The binder, an antibody Fv, covered a surface of a KTSC domain-containing protein where an exposed strand, its neighbouring strand and the loop between them lay beside a helix. All structures and outcomes described here were computed predictions, and none was tested experimentally.

The target sequence was: MAAAKEKKLIVELVPNSGTLYSIRYEGGGQVPEFLKGEYTSYAEANRRITQYLTTEKRGAKNAKTTG

The starting design was: VH: QVQLVQSGAEVKKPGSSVKVSCKASGGSFSDYLIHWVRQAPGQGLEWMGGIYPIGGGTDYNQRFKGRVTITADESTSTAYMELSSLRSEDTAVYYCARDAHPRTVTFEFAYWGQGTLVTVSS VL: DIVMTQTPLSLSVTPGQPASISCRSSQSQLLNPGNNLLHWYLQKPGQSPQLLIYFASNRASGVPDRFSGSGSGTDFTLKISRVEAEDVGVYYCMQVLELPLTFGQGTKLEIK

Numbering is sequential along each chain and follows no antibody scheme. Binder residues are marked HC (heavy chain) or LC (light chain), and unmarked residues belong to the target. At the outset, the third HC loop ran along the strand at Val11 to Leu13, while the LC met the helix from Tyr42 to Leu53. Each round was compared with the incumbent, the best design up to that point.

Round 1 changed HC Tyr52 to Pro and LC Asn35 to Asp. The tyrosine had rested on Leu13 and the asparagine on Lys8. With these swaps, the predicted association deteriorated. No reliable pose emerged. Proline may have removed cover from Leu13 or distorted its own loop, but its effect could not be separated from that of the aspartate.

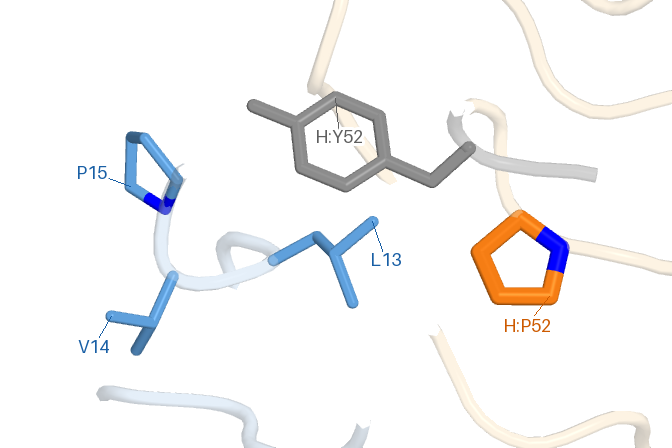
HC Tyr52 to Pro is shown with the old side chain in gray, the new one in orange and target Leu13, Val14 and Pro15 in blue. Dashes in these pictures mark polar contacts in a single prediction; the text counts only contacts that most of the models share.

Round 2 changed HC Gly55 to Glu and LC Leu31 to Gln. The glycine had grazed Gly18, while the leucine had lain against Asn46 and Ile49. This mutant was expected to bind less avidly than the incumbent. Its placement was uncertain, although losing a nonpolar contact with the helix was one plausible cost.

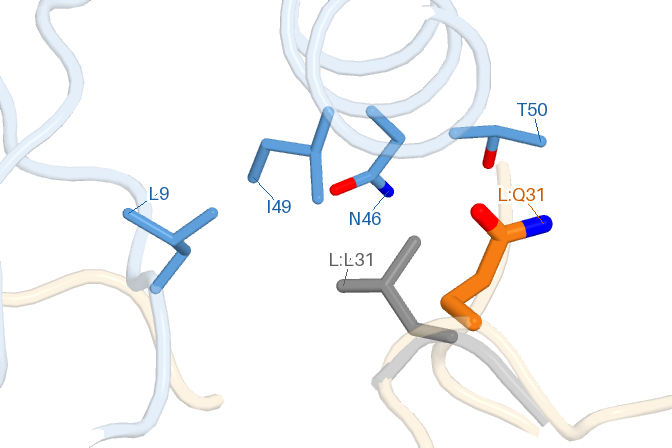
LC Leu31 to Gln is overlaid on the earlier pose near target Leu9, Asn46, Ile49 and Thr50.

Round 3 made a single swap, LC Leu31 to His, at the same contact with Asn46 and Ile49. Once histidine was introduced, the Fv became a weaker binder in the prediction. It could not be positioned with confidence. Because this swap stood alone, it suggested that the patch around Ile49 preferred an aliphatic side chain to a more polar ring.

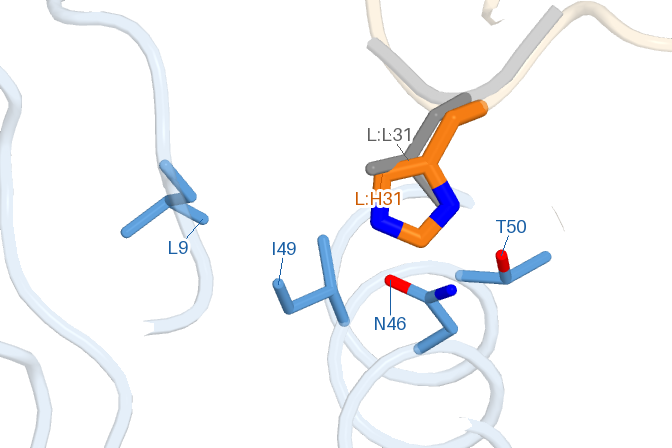
LC Leu31 to His is shown with target Leu9, Asn46, Ile49 and Thr50.

Round 4 combined HC Ile54 to Val, at a contact with Asn16, and LC Leu31 to Gly, over Asn46 and Ile49. The model suggested that the pair left affinity lower than before. No dependable contacts could be read. Glycine removed the leucine side chain altogether, which fitted a need for nonpolar bulk there, though the valine may also have contributed.

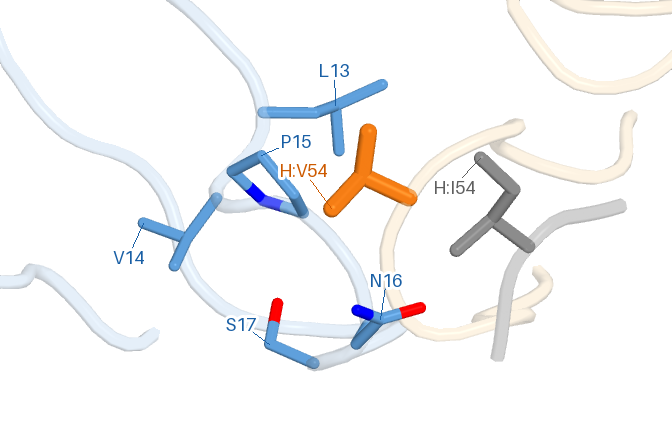
HC Ile54 to Val is overlaid on the earlier pose beside target Leu13 to Ser17.

Round 5 changed HC Ile54 to Leu and HC Val105 to Ile. The original isoleucine had touched Asn16. The valine had formed a backbone hydrogen bond with Val11 and nestled among Val11, Glu12, Leu13, Tyr21 and Tyr42. On assessment, the variant was predicted to underperform the incumbent. Its pose was unresolved. Both swaps preserved hydrophobic character, so shape was the likelier cause, perhaps the extra carbon in the enclosed site at HC position 105.

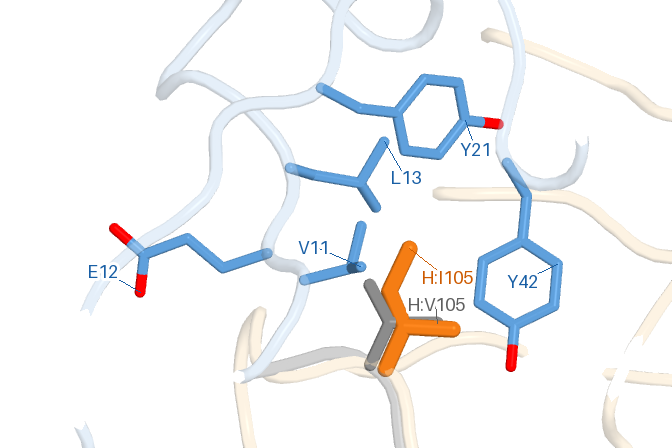
HC Val105 to Ile is shown among target Val11, Glu12, Leu13, Tyr21 and Tyr42.

Round 6 changed HC Gly57 to Lys and HC Val105 to Leu. The glycine had brushed Gly18 and Thr19, and the valine had occupied the site between Val11 and Tyr42. This variant was computed to bind about as tightly as the incumbent, and it was not carried forward.

The leucine kept the backbone bond and most of the packing, while the lysine lay along Gly18, Thr19 and Tyr21 and hydrogen bonded to Tyr21. Elsewhere, HC Thr104 gained a contact with Ile10 and HC Ile54 lost its contact with Asn16. Leucine thus appeared to be tolerated in this pairing, although gains and losses may have cancelled.

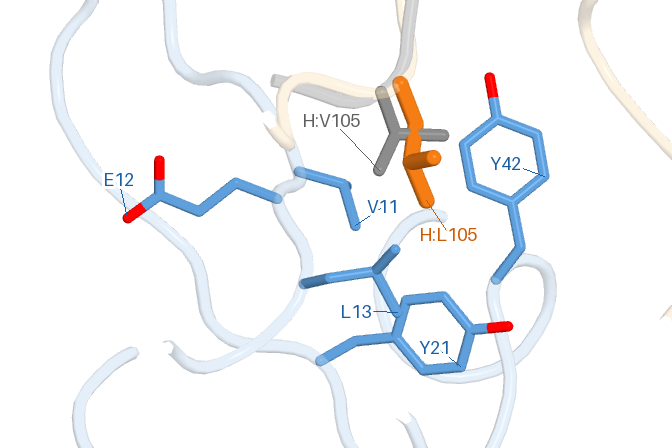
HC Val105 to Leu is shown among target Val11, Glu12, Leu13, Tyr21 and Tyr42.

Round 7 changed HC Val105 to Lys, in that same site, and LC Val96 to Leu, where the backbone had hydrogen bonded to Tyr42. With these swaps, the modelled association worsened. No trustworthy pose was found. Burying a charge among largely nonpolar neighbours was a likely penalty, but the lysine was not tested alone.

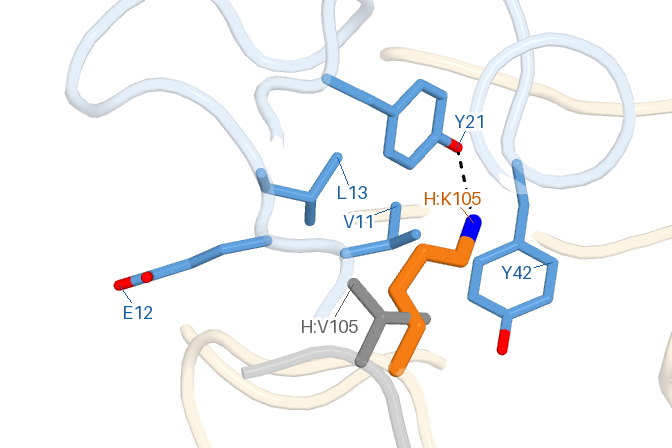
HC Val105 to Lys is shown among target Val11, Glu12, Leu13, Tyr21 and Tyr42.

Round 8 changed HC Phe107 to Ile and LC Val96 to Met. Both original residues had engaged Tyr42, the first by packing and the second through its backbone. The mutant was expected to bind less avidly than the incumbent. Its geometry remained uncertain. Tyr42 may have lost a useful aromatic partner, or a larger residue at LC position 96 may have crowded it, a possibility shared with round 7.

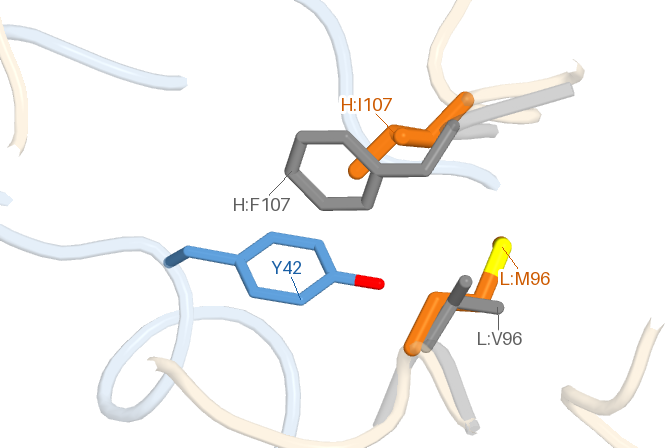
LC Val96 to Met and HC Phe107 to Ile are overlaid on the earlier pose around target Tyr42.

Round 9 changed HC Ile54 to His and HC Gly55 to Asn, where the binder had leaned on Asn16 and skimmed Gly18. Once both were introduced, the Fv became a weaker predicted binder. In the absence of a credible pose, limited room beside the target loop and the loss of glycine's flexibility remained only conjectures.

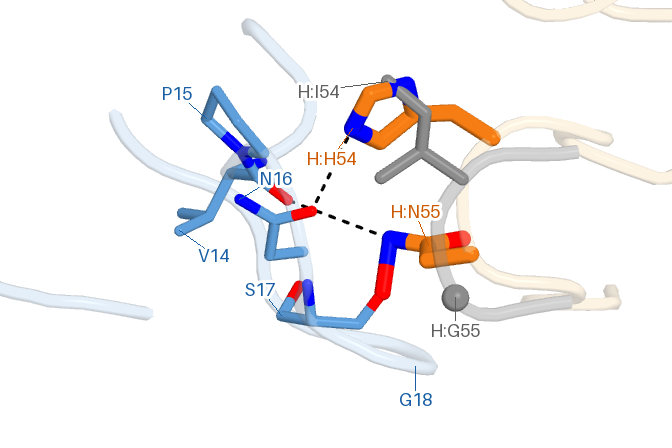
HC Ile54 to His and HC Gly55 to Asn are shown beside target Val14 to Gly18.

Round 10 changed HC Arg103 to His and LC Leu37 to Asn. The arginine had packed against Glu12 and Pro15, with a salt bridge to Glu12 and a backbone hydrogen bond to Leu13. The leucine had only just reached Tyr42 and Asn46. The model put affinity lower than before and gave no clear placement. Histidine, being shorter and mostly neutral, would probably not have sustained the salt bridge, although the LC swap could also have mattered.

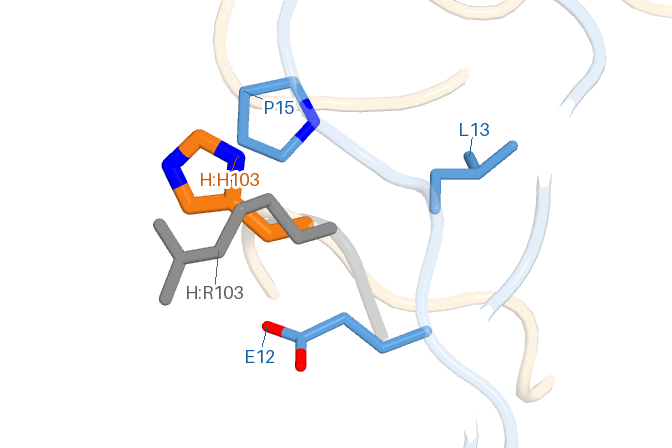
HC Arg103 to His is overlaid on the earlier pose near target Glu12, Leu13 and Pro15.

Round 11 changed HC Leu33 to Phe and HC Thr104 to Tyr. The leucine had contacted Leu13, and the threonine had hydrogen bonded to Arg24. When assessed, this binder fell below the incumbent in predicted binding. Its contacts could not be established, but either new ring might have been difficult to accommodate against the strand.

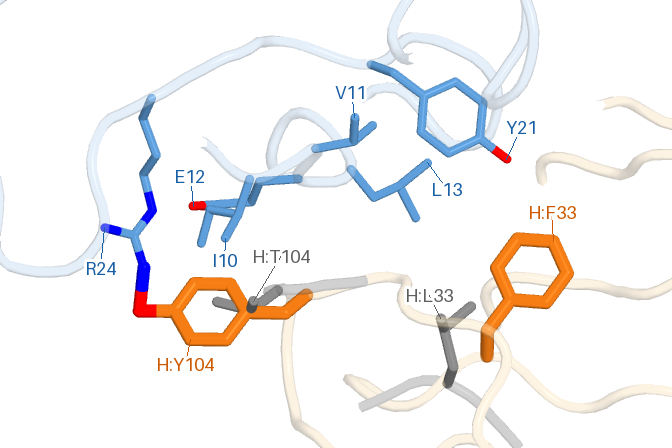
HC Leu33 to Phe and HC Thr104 to Tyr are shown with target Ile10 to Leu13, Tyr21 and Arg24.

Round 12 changed HC Ile54 to Ser and LC Leu97 to Phe. The isoleucine had rested on Asn16, and the leucine backbone had hydrogen bonded to Asn46. This variant was computed to bind more tightly than the incumbent, and both swaps were carried forward.

The phenylalanine kept the backbone bond and added packing against Asn46, while the serine made only glancing contact with Asn16, Ser17 and Gly18. Broader cover of the helix, a small polar residue beside the loop, or both could have explained the gain.

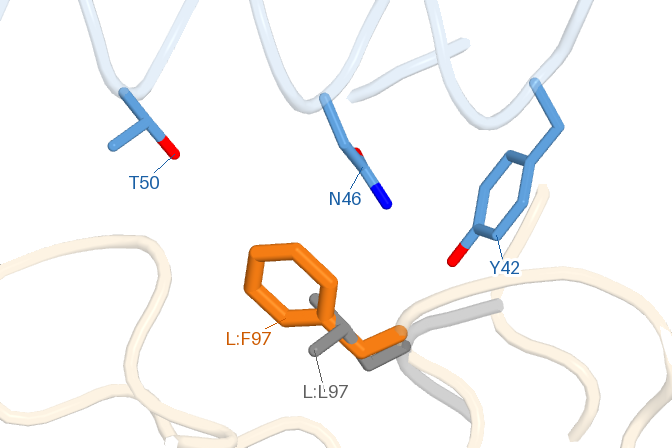
LC Leu97 to Phe is shown with target Tyr42, Asn46 and Thr50.

Round 13 changed only HC Tyr52 to Arg, at the contact with Leu13. With this swap, the predicted association improved, and the variant became the incumbent. The arginine still lay against Leu13 and also reached Gly18. Its long, flexible side chain probably preserved the nonpolar contact while bringing a polar tip to the target loop, a reach that the proline of round 1 lacked.

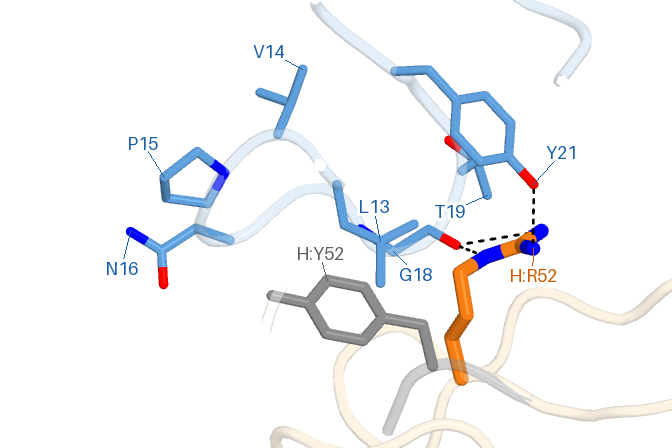
HC Tyr52 to Arg is shown with target residues including Leu13, Gly18, Thr19 and Tyr21.

Round 14 changed LC Asn32 to Met and LC Leu37 to Gly. In the incumbent, the asparagine sat against Lys8, Leu9 and Leu53 and hydrogen bonded to the Leu9 backbone, while the leucine lightly touched Tyr42 and Asn46. The mutant was expected to bind far less avidly. No reliable complex was obtained. Methionine could not have reproduced the amide's hydrogen bond, and glycine may have loosened the LC loop, so either could have been responsible.

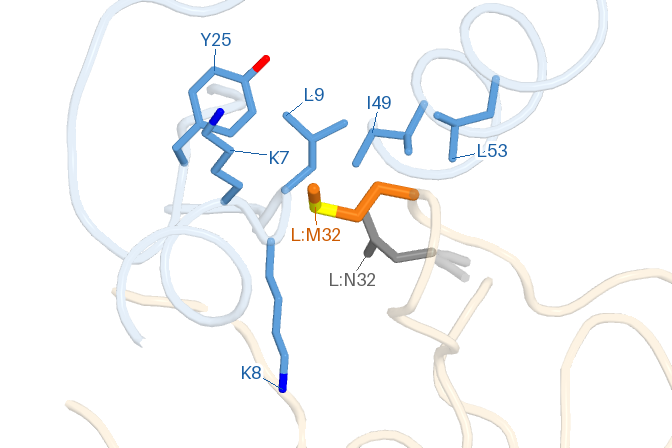
LC Asn32 to Met is shown with target residues including Lys8, Leu9, Ile49 and Leu53.

Round 15 changed HC Thr104 to Arg and LC Leu99 to Phe. The threonine by then lay against Ile10, and the leucine had only marginal contact with Tyr42. Once these swaps were introduced, the Fv became a tighter predicted binder, and both were retained.

The arginine kept the Ile10 contact and formed a salt bridge with Glu26, which the tyrosine of round 11 could not have offered. The phenylalanine settled against Tyr42, and LC Glu98 gained a contact with Ala43. Charge pairing and aromatic packing were both plausible contributors, but neither was isolated.

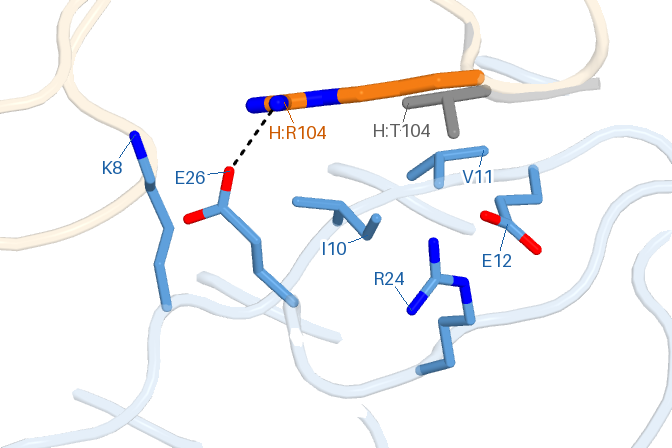
HC Thr104 to Arg is shown with target residues including Ile10, Glu12, Arg24 and Glu26.

The best design overall came from round 15 and carried HC Arg52, HC Ser54, HC Arg104, LC Phe97 and LC Phe99. It was predicted to bind far better than the starting design, with moderate confidence in its interface.

Its sequence was: VH: QVQLVQSGAEVKKPGSSVKVSCKASGGSFSDYLIHWVRQAPGQGLEWMGGIRPSGGGTDYNQRFKGRVTITADESTSTAYMELSSLRSEDTAVYYCARDAHPRRVTFEFAYWGQGTLVTVSS VL: DIVMTQTPLSLSVTPGQPASISCRSSQSQLLNPGNNLLHWYLQKPGQSPQLLIYFASNRASGVPDRFSGSGSGTDFTLKISRVEAEDVGVYYCMQVFEFPLTFGQGTKLEIK

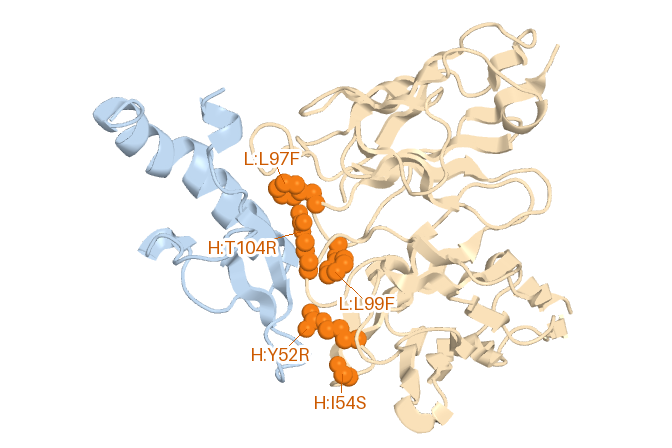
The final complex is shown with the target in pale blue, the binder in pale orange and the side chains that differ from the start as orange spheres.

Taken together, the predictions favored a binder that paired its backbone with the target strand through HC Arg103 and HC Val105, with a compact nonpolar side chain at HC position 105. Around this core they favored arginines: HC Arg103 for Glu12, HC Arg104 for Glu26, and HC Arg52, which in the final model covered Leu13 alongside HC Leu33 and hydrogen bonded to Tyr21 and the Gly18 backbone. A small polar residue at HC position 54 was compatible with this arrangement.

Along the helix, the favored design placed HC Phe107 and LC Phe99 on Tyr42, LC Phe97 on Asn46 and Thr50, the aliphatic LC Leu31 on Ile49, and the acidic LC Glu98 opposite Arg47. The amide of LC Asn32 held the nearby Leu9 backbone. The predictions argued most directly against replacing LC Leu31. Less certainly, because these swaps came in pairs, they disfavored a charge at HC position 105, proline at HC position 52, larger residues at HC position 55 or LC position 96, and the loss of HC Arg103, HC Phe107, LC Asn32 or LC Leu37.